# An antibody Fv against a colicin D immunity protein domain

The target was a colicin D immunity protein domain-containing protein from Burkholderiaceae.

Target sequence, possibly one domain of the protein: MSSRYTKADLTILVERFASRGISAVAFERAYMATWRACRDNGQLQDAPATDQRYFDAVFCAVDNYCSDPELRDEGEFDDQMLLGEIFKINSQWGAS

Starting antibody, with heavy chain (HC) and light chain (LC) each numbered sequentially: VH: QVQLQQSGADLVRPGASVKLSCTASGFSLAYYYIHWVKQRPEQGLEWIGRIISGYGKIKYAPKFQDKATLTADTSSNTAYLQLSSLTSEDTAVYYCGRFDEEDSWGQGTTLTVSS VL: DIVMTQSQKLMSTSVGDRVSITCKASQIIFSELAWYQQKPGQSPKPLIYLASERHTGVPDRFTGSGSGTDFTLTINNVQSDDLADYFCLQNLFNSSTFGAGTKLELK

Backbone model:
């Protein structure tokens, strides 16, 4: 492989988004591309239970994001809802 | 090698329900989006929705919100499309697929709704 | 909905010609665009992903180009085996929209 992605790269993206350093659209695209690379490299298989639950929660939040209101289903997130959900996840998992 | 094998052709009556299957090999479907697509003659391809079963995440196109139900069984590596309240408008070929770098389509399942 | 427009429904060509099939998105989709070939009675065959990347086994005469909203599939040196329907697909936001297709036939 010419490049390697790890869960640390996912964490960096979450931190940039939570600090408003990247837009929700840019975050969704980068996170999902990095997540797919981690998935394909086996990086998602051997995590401790707590670590895995964090990234599962973030994945579900990002998957629930849709920036286009015409494509957004009931219960899906706009930009602000995604940011709020990431704050909630970080608060919950940071306490553990 | 990534492959998707779909269930065989089906002939059903209006008002019934049907459940079409799509079995993956060469990868675990739990970690990949599996998409479903409808193709009627002269109507082109219509996206029905997608599922990533390891996370319980499902999304439907608005047109299919009340028609289609997507499920999966990770132990058998099989995704399912259930269609309800069938009408002649549901007569079509139905495909499952992965739309990523390992793009792959099942062979299609022909559904005929006839009285 | 993101609408994918293939303005030509039918194109007539001759073996050896160069053909360009276009697809236009109703909004920016970056390079999240794929091309498929479909022959009667068969499932779609993947040709191009990410607007310009050929899938394994696709001949070099198939070239994808474009980004943003305007995309082109170019077939150089058309062969009789290339006579088929061609569809574009967008997959931005984890929802997909297809173009209506372009049928390529011999003159």
């Amino acid at each position: 492989m010419s490049s390697r992605y790890t869960k640390a790269d996912l964490t960096i993206l979450v931190e940039r988004f939570a600090s408003r350093g990247i837009s929700a659209v840019a975050f969704e695209r980068a996170y999902m591309a990095t997540w797919r690379a981690c998935r394909d490299n086996g990086q998602l298989q051997d995590a401790p239970a707590t670590d895995q639950r964090y990234f599962d929660a973030v994945f579900c939040a990002v998957d629930n994001y849709c920036s286009d209101p015409e494509l957004r289903d009931e219960g899906e997130f706009d930009d602000q809802m995604l940011l709020g959900e990431i704050f909630k996840i970080n608060s919950q998992w940071g306490a553990s | 090698q990534v492959q998707l094998q779909q269930s065989g052709a089906d002939l059903v009556r209006p008002g019934a329900s049907v459940k079409l299957s799509c079995t993956a090999s060469g990868f675990s479907l739990a970690y990949y989006y599996i998409h479903w697509v409808k193709q009627r003659p002269e109507q082109g391809l219509e996206w029905i929705g997608r599922i990533i079963s390891g996370y319980g995440k499902i999304k439907y196109a608005p047109k299919f919100q009340d028609k289609a139900t997507l499920t999966a069984d990770t132990s058998s590596n099989t995704a399912y499309l259930q269609l309800s309240s069938l009408t002649s408008e549901d007569t079509a070929v139905y495909y499952c697929g992965r739309f990523d770098e390992e793009d792959s389509w099942g062979q299609g399942t022909t559904l005929t709704v006839s009285s | 909905d993101i609408v994918m427009t293939q303005s030509q429904k039918l194109m007539s060509t001759s073996v050896g010609d160069r053909v360009s099939i276009t697809c236009k998105a109703s909004q920016i989709i970056f390079s999240e665009l794929a091309w498929y070939q479909q022959k009667p009675g068969q499932s779609p065959k993947p040709l191009i992903y990410l607007a310009s990347e050929r899938h394994t086994g696709v001949p070099d005469r198939f070239t994808g180009s474009g980004s943003g909203t305007d995309f082109t599939l170019t077939i150089n040196n058309v062969q009789s085996d290339d006579l088929a329907d061609y569809f574009c697909l967008q997959n931005l936001f984890n929802s997909s929209t297809f173009g209506a297709g372009t049928k390529l036939e011999l003159k």

None of these antibodies was made or assayed, so all structures and binding effects are predictions.

## CDR-L1 and target R29

The first variant combined LC S31N and LC E32D. S31 had no steady contact with the target, while E32 formed a salt bridge with target R29. Computed binding went up, and the variant became the incumbent, the design on which further mutations were made. D32 kept the salt bridge, N31 added a hydrogen bond to the same arginine, and LC F93 settled against target Y65 and C66. Arginine can engage several oxygen atoms at once, which may explain the gain, though neither mutation could be credited alone.

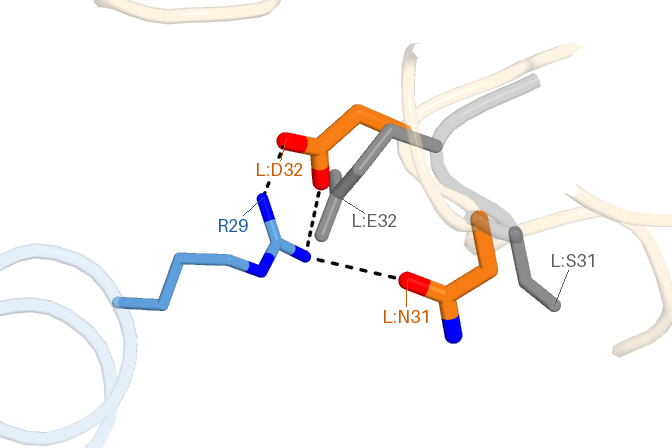
LC S31N and E32D beside target R29, with old side chains in gray, new ones in orange and the target in blue. In every panel, a dashed line is a polar contact in that particular model; the text goes by what most predictions agree on, which may be fewer bonds.

Next, LC F30K was paired with LC D32N. F30 had rested on target V25 and R29, and D32 had supplied the salt bridge. The predicted effect was strongly negative, and both mutations were dropped. K30 placed a positive charge near R29, N32 made no lasting contact, and LC N31 lost its hydrogen bond. Trading attraction for repulsion around the arginine was the likely cause.

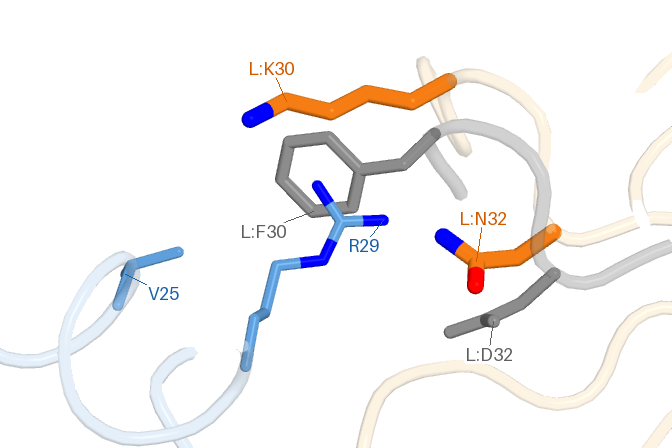
LC F30K and D32N with target V25 and R29.

## CDR-H2 and the surface around target F59

HC Y55L replaced a tyrosine that lay across target W35, D56, F59 and C60. By the model, this variant was far less likely to bind. Leucine no longer reached C60, and the neighboring loop rearranged its contacts: HC Y31 left target Q45 for W35 and D56, while HC Y33 stopped packing against target D63. A smaller, branched side chain probably could not cover the patch as the flat ring had.

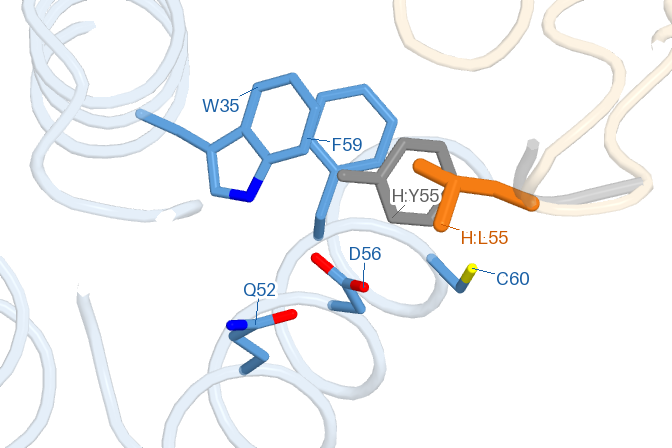
HC Y55L among target W35, Q52, D56, F59 and C60.

HC Y55G removed the side chain from that patch altogether. Computed binding fell sharply. The antibody could not be placed reliably on the target, so no new contacts could be read. Losing the ring's packing surface was a plausible cause, perhaps compounded by a more flexible loop.

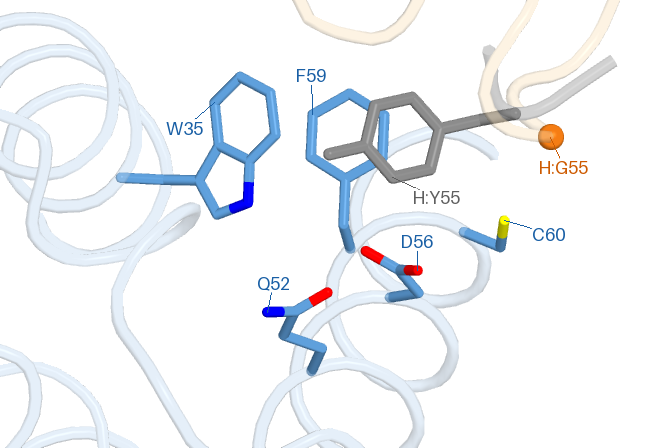
HC Y55G with target W35, Q52, D56, F59 and C60.

HC K57I changed a lysine that leaned on target C60 and D63 and hydrogen-bonded to N64. It was predicted to be very damaging. Isoleucine touched target F59, C60 and D63 but could not form the hydrogen bond, and LC F30 and F93 lost touch with target V25 and Y65, respectively. Added hydrophobic contact apparently did not replace a charged, polar tip beside an aspartate and an asparagine.

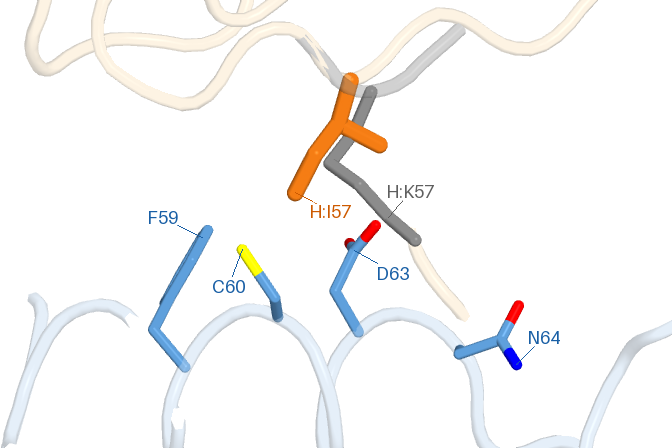
HC K57I beside target F59, C60, D63 and N64.

In HC I52M, the outgoing isoleucine had sat against target F59. The mutation was computed to be highly unfavorable. Methionine kept that contact and also reached target W35, while HC K57 gained a hydrogen bond to the backbone of target C60. These contacts did not explain the loss, though fixing a flexible methionine in place may have carried a cost.

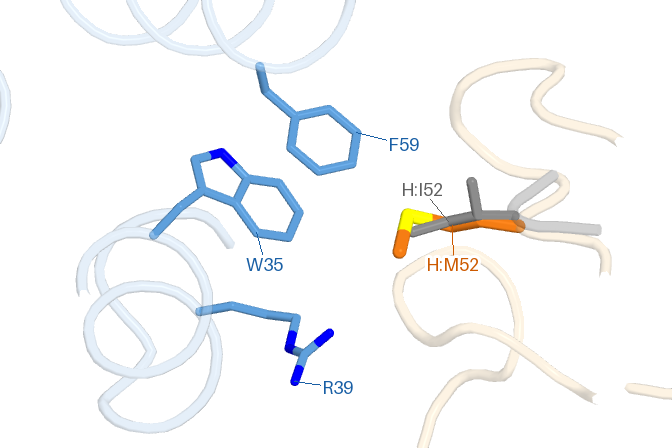
HC I52M near target W35, R39 and F59.

## Side chains facing target R29 and N64

LC N31V altered the asparagine that hydrogen-bonded to target R29. Computed binding went down relative to the incumbent. Valine found no stable partner on the target, presumably because its hydrocarbon side chain could not accept a hydrogen bond from arginine.

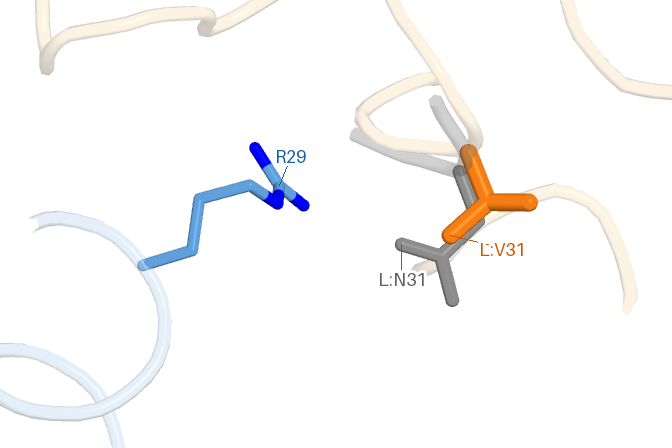
LC N31V beside target R29.

HC K57L put leucine in place of the lysine contacting target C60, D63 and N64. The predicted effect was negative, though milder than with isoleucine. Leucine likewise met target F59, C60 and D63 without bonding to N64, again suggesting a need for lysine's amino group. HC Y55 gained a hydrogen bond to target D56, which may have softened the loss.

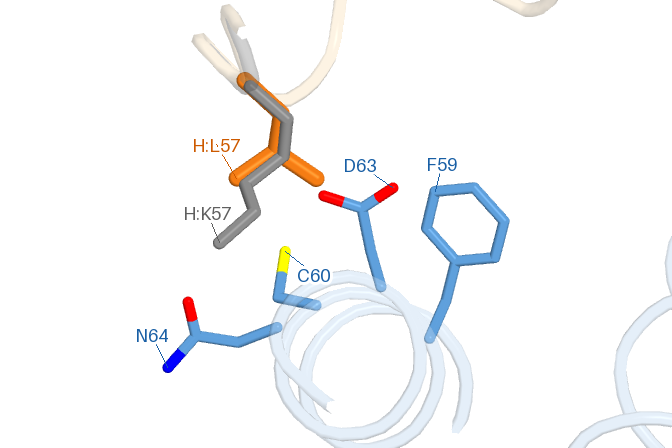
HC K57L with target F59, C60, D63 and N64.

LC N31W exchanged the asparagine bonded to target R29 for a large aromatic residue. Computed binding dropped steeply. Tryptophan only grazed R29, and LC F93 came away from target E28 and Y65. As with valine, the hydrogen bond was gone, and the extra bulk may also have disturbed how the light chain sat.

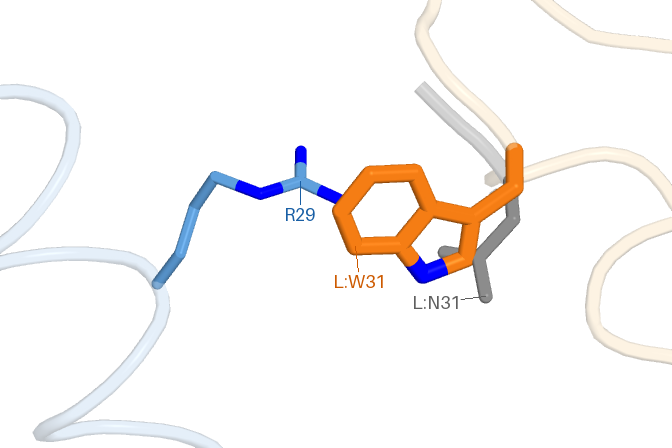
LC N31W next to target R29.

LC F30K was then made alone, replacing the ring on target V25 and R29 while retaining LC D32. It was predicted to be severely damaging. Lysine lay against R29, bringing like charges together, and did not touch V25. The hydrogen bonds of LC N31 and HC K57 disappeared, as did LC F93's contact with target E28, although HC K59 gained a salt bridge to target D73. This mutation thus sufficed for a large predicted loss, probably through repulsion and poorer packing.

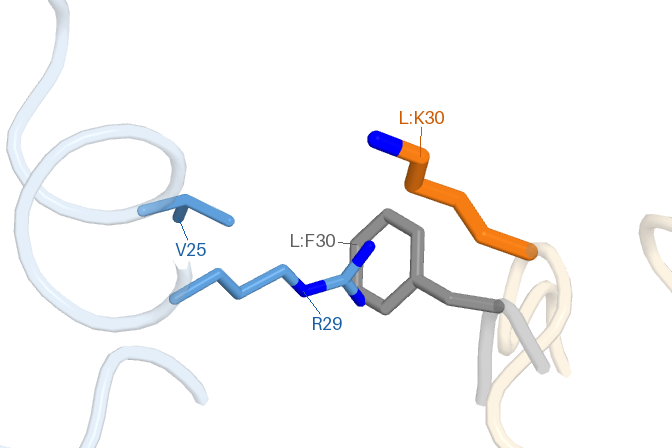
LC F30K with target V25 and R29.

## Aromatic residues across both chains

HC Y55D and LC F30D together put aspartates in place of the rings on the target's F59 patch and on its V25 and R29. The model made this variant much less likely to bind. No dependable bound arrangement emerged. Both rings' packing surfaces were gone, and HC D55 may have repelled target D56, but the effects could not be separated.

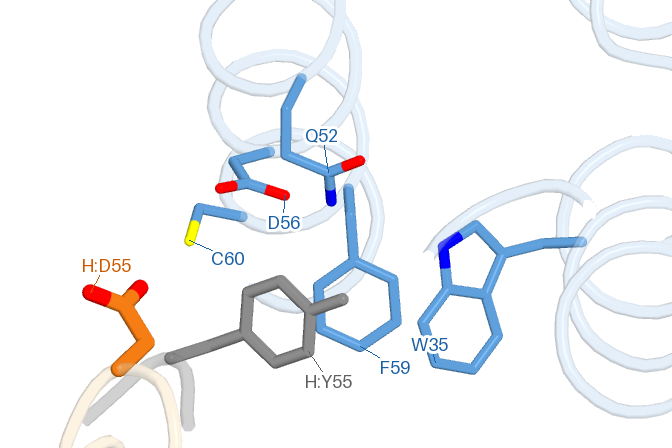
HC Y55D, laid onto the incumbent's pose, with target W35, Q52, D56, F59 and C60.

LC F93Y added a hydroxyl to a CDR-L3 ring that touched target E28, Y65, C66 and S67. It was predicted to be advantageous, and this variant became the incumbent, retaining LC N31 and D32. Tyrosine stayed against E28, Y65 and C66 and hydrogen-bonded to both the backbone and side chain of S67. HC K59 also gained a salt bridge to target D73. The hydroxyl probably helped by finding polar partners while the ring kept its place.

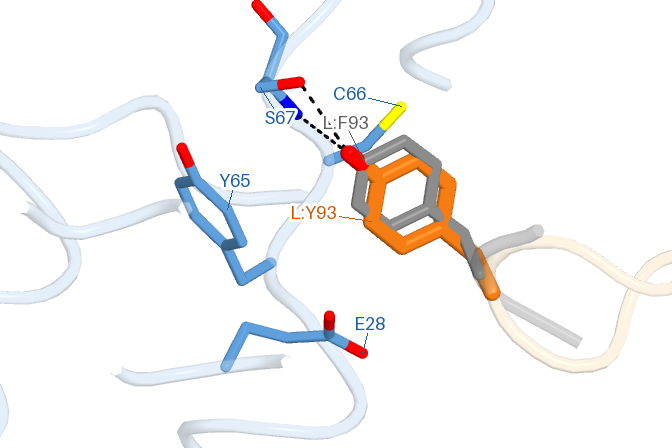
LC F93Y among target E28, Y65, C66 and S67.

HC Y31L came with LC Y93R. Y31, in CDR-H1, had touched target R39 and Q45 and bonded to R39 through its own backbone, while Y93 had made the contacts just described. Computed binding was about unchanged, and the incumbent stayed. Leucine kept Y31's contacts and added target D46, whereas arginine touched only target C66. HC S28 and Y55 gained hydrogen bonds to target D46 and D56, while HC K57 and K59 lost their links to target N64 and D73. Gains may have offset losses, so the bonds to S67 did not appear indispensable.

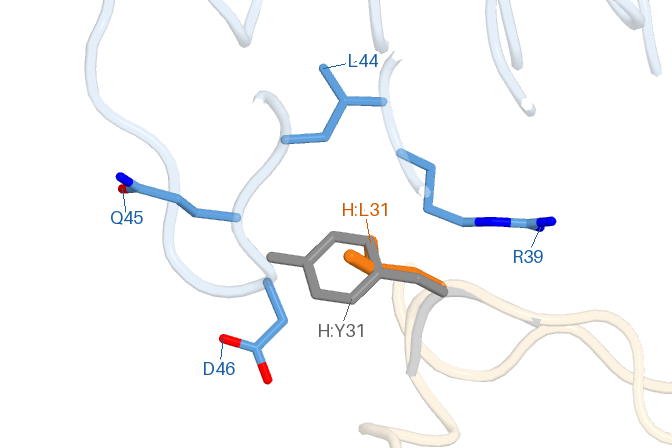
HC Y31L near target R39, L44, Q45 and D46.

## CDR-H1 and its neighbor CDR-H2

HC S28T modified a serine with no consistent target contact. The predicted effect was neutral, and the mutation was not kept. Threonine also stayed clear of the target, so its extra methyl group presumably had nothing to engage.

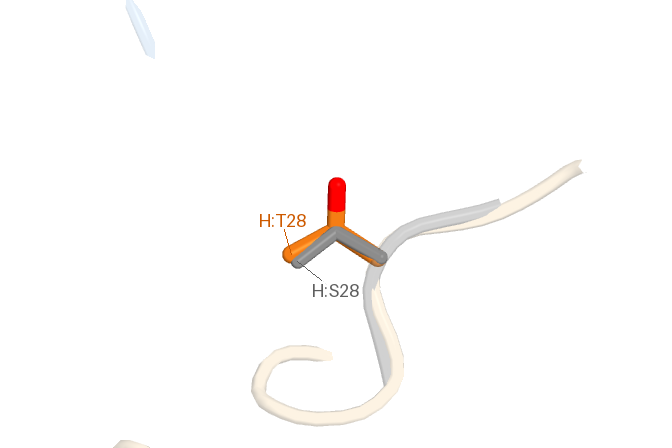
HC S28T, with no target residue close enough to be drawn.

HC Y55I substituted isoleucine for the tyrosine spanning target W35, D56, F59 and C60. It was computed to be strongly unfavorable. Isoleucine missed W35, and HC K57 lost a salt bridge that the incumbent made with target D63, although HC Y31 gained hydrogen bonds to target Q52 and D56. Like leucine, isoleucine covered only part of the patch, suggesting that hydrophobicity without the ring's reach was insufficient.

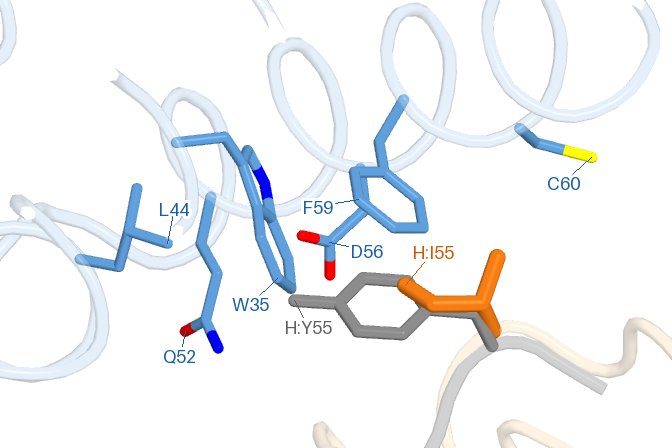
HC Y55I with target W35, L44, Q52, D56, F59 and C60.

HC Y31H introduced a smaller ring where tyrosine met target R39 and Q45. It was predicted to be tolerated, with no clear gain, so tyrosine remained. Histidine gave up Q45 but preserved the packing and backbone hydrogen bond to R39. That bond needs no particular side chain, which may be why this position accommodated histidine and, in a paired variant, leucine.

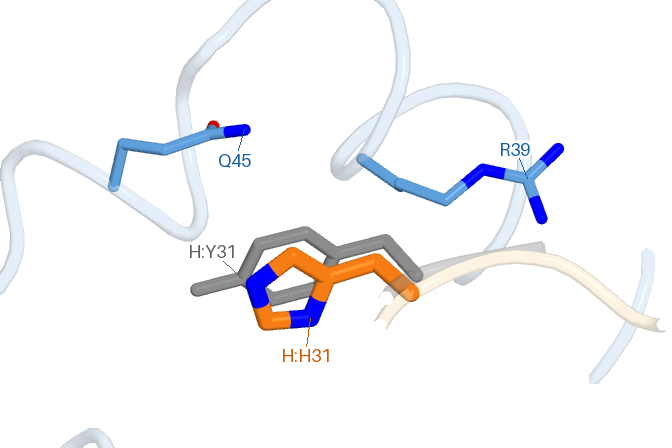
HC Y31H beside target R39 and Q45.

HC Y33M was combined with HC Y55P. Y33 had pressed against target F59 and D63 and hydrogen-bonded to the latter, and Y55 had covered the adjoining patch. Computed binding went far down. Methionine held only F59, and proline missed target C60. HC I52 reached target W35, HC K57 touched target N64 without bonding, and HC R98 and E101 no longer sat near the like charges of target R39 and D40. Lost ring packing and hydrogen bonds probably outweighed that relief, though each mutation's share was unknown.

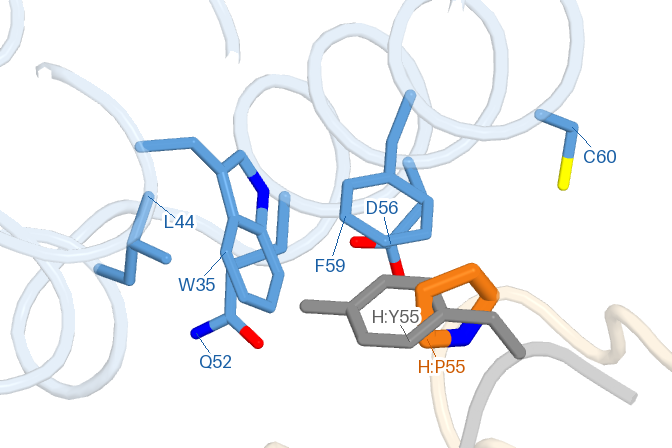
HC Y55P among target W35, L44, Q52, D56, F59 and C60.

## CDR-L3

LC S95T changed a serine that made no persistent contact with the target. Computed binding held about level, leaving the incumbent in place. Threonine formed no steady contact either, probably because the position lay outside the interface.

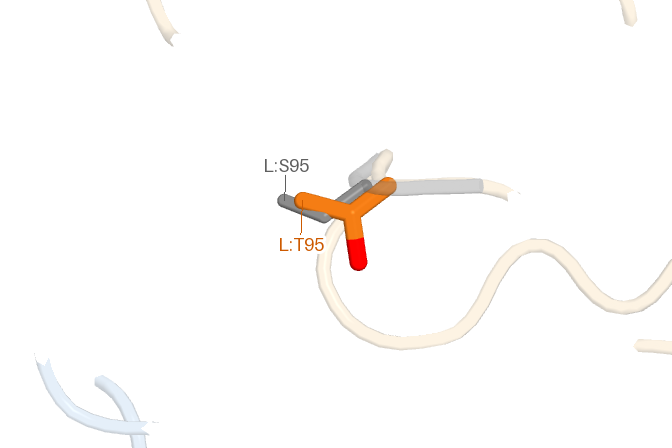
LC S95T, with no target residue near enough to show.

## The whole interface

The best design carried LC S31N, E32D and F93Y. By the model it was far more likely to bind than the starting antibody, although its interface was predicted with only moderate confidence.

Its sequence: VH: QVQLQQSGADLVRPGASVKLSCTASGFSLAYYYIHWVKQRPEQGLEWIGRIISGYGKIKYAPKFQDKATLTADTSSNTAYLQLSSLTSEDTAVYYCGRFDEEDSWGQGTTLTVSS VL: DIVMTQSQKLMSTSVGDRVSITCKASQIIFNDLAWYQQKPGQSPKPLIYLASERHTGVPDRFTGSGSGTDFTLTINNVQSDDLADYFCLQNLYNSSTFGAGTKLELK

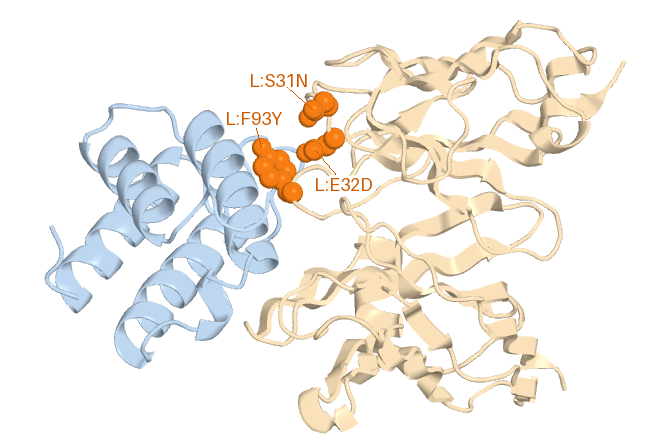
The final complex, with the target in pale blue, the antibody in pale orange and side chains that differ from the start as orange spheres.

On the heavy chain, the predictions favored a broad aromatic ring at position 55, where tyrosine spanned target W35, D56, F59 and C60, and isoleucine over methionine at 52. They favored polar and positive partners around target D63 and N64, supplied by HC Y33, R50 and K57. HC K59 paired with target D73 and E76, though neither it nor HC R50 was varied.

On the light chain, they favored surrounding target R29 with a ring at 30, a small hydrogen-bond acceptor at 31 and an acid at 32. At LC 93, tyrosine was preferred to phenylalanine against the target's Y65 to S67 loop.

HC 28, HC 31 and LC 95 accepted modest changes without predicted benefit. The predictions argued against shrinking HC Y55, putting hydrophobic residues at HC 57 or LC 31, and placing a positive charge at LC 30 beside target R29.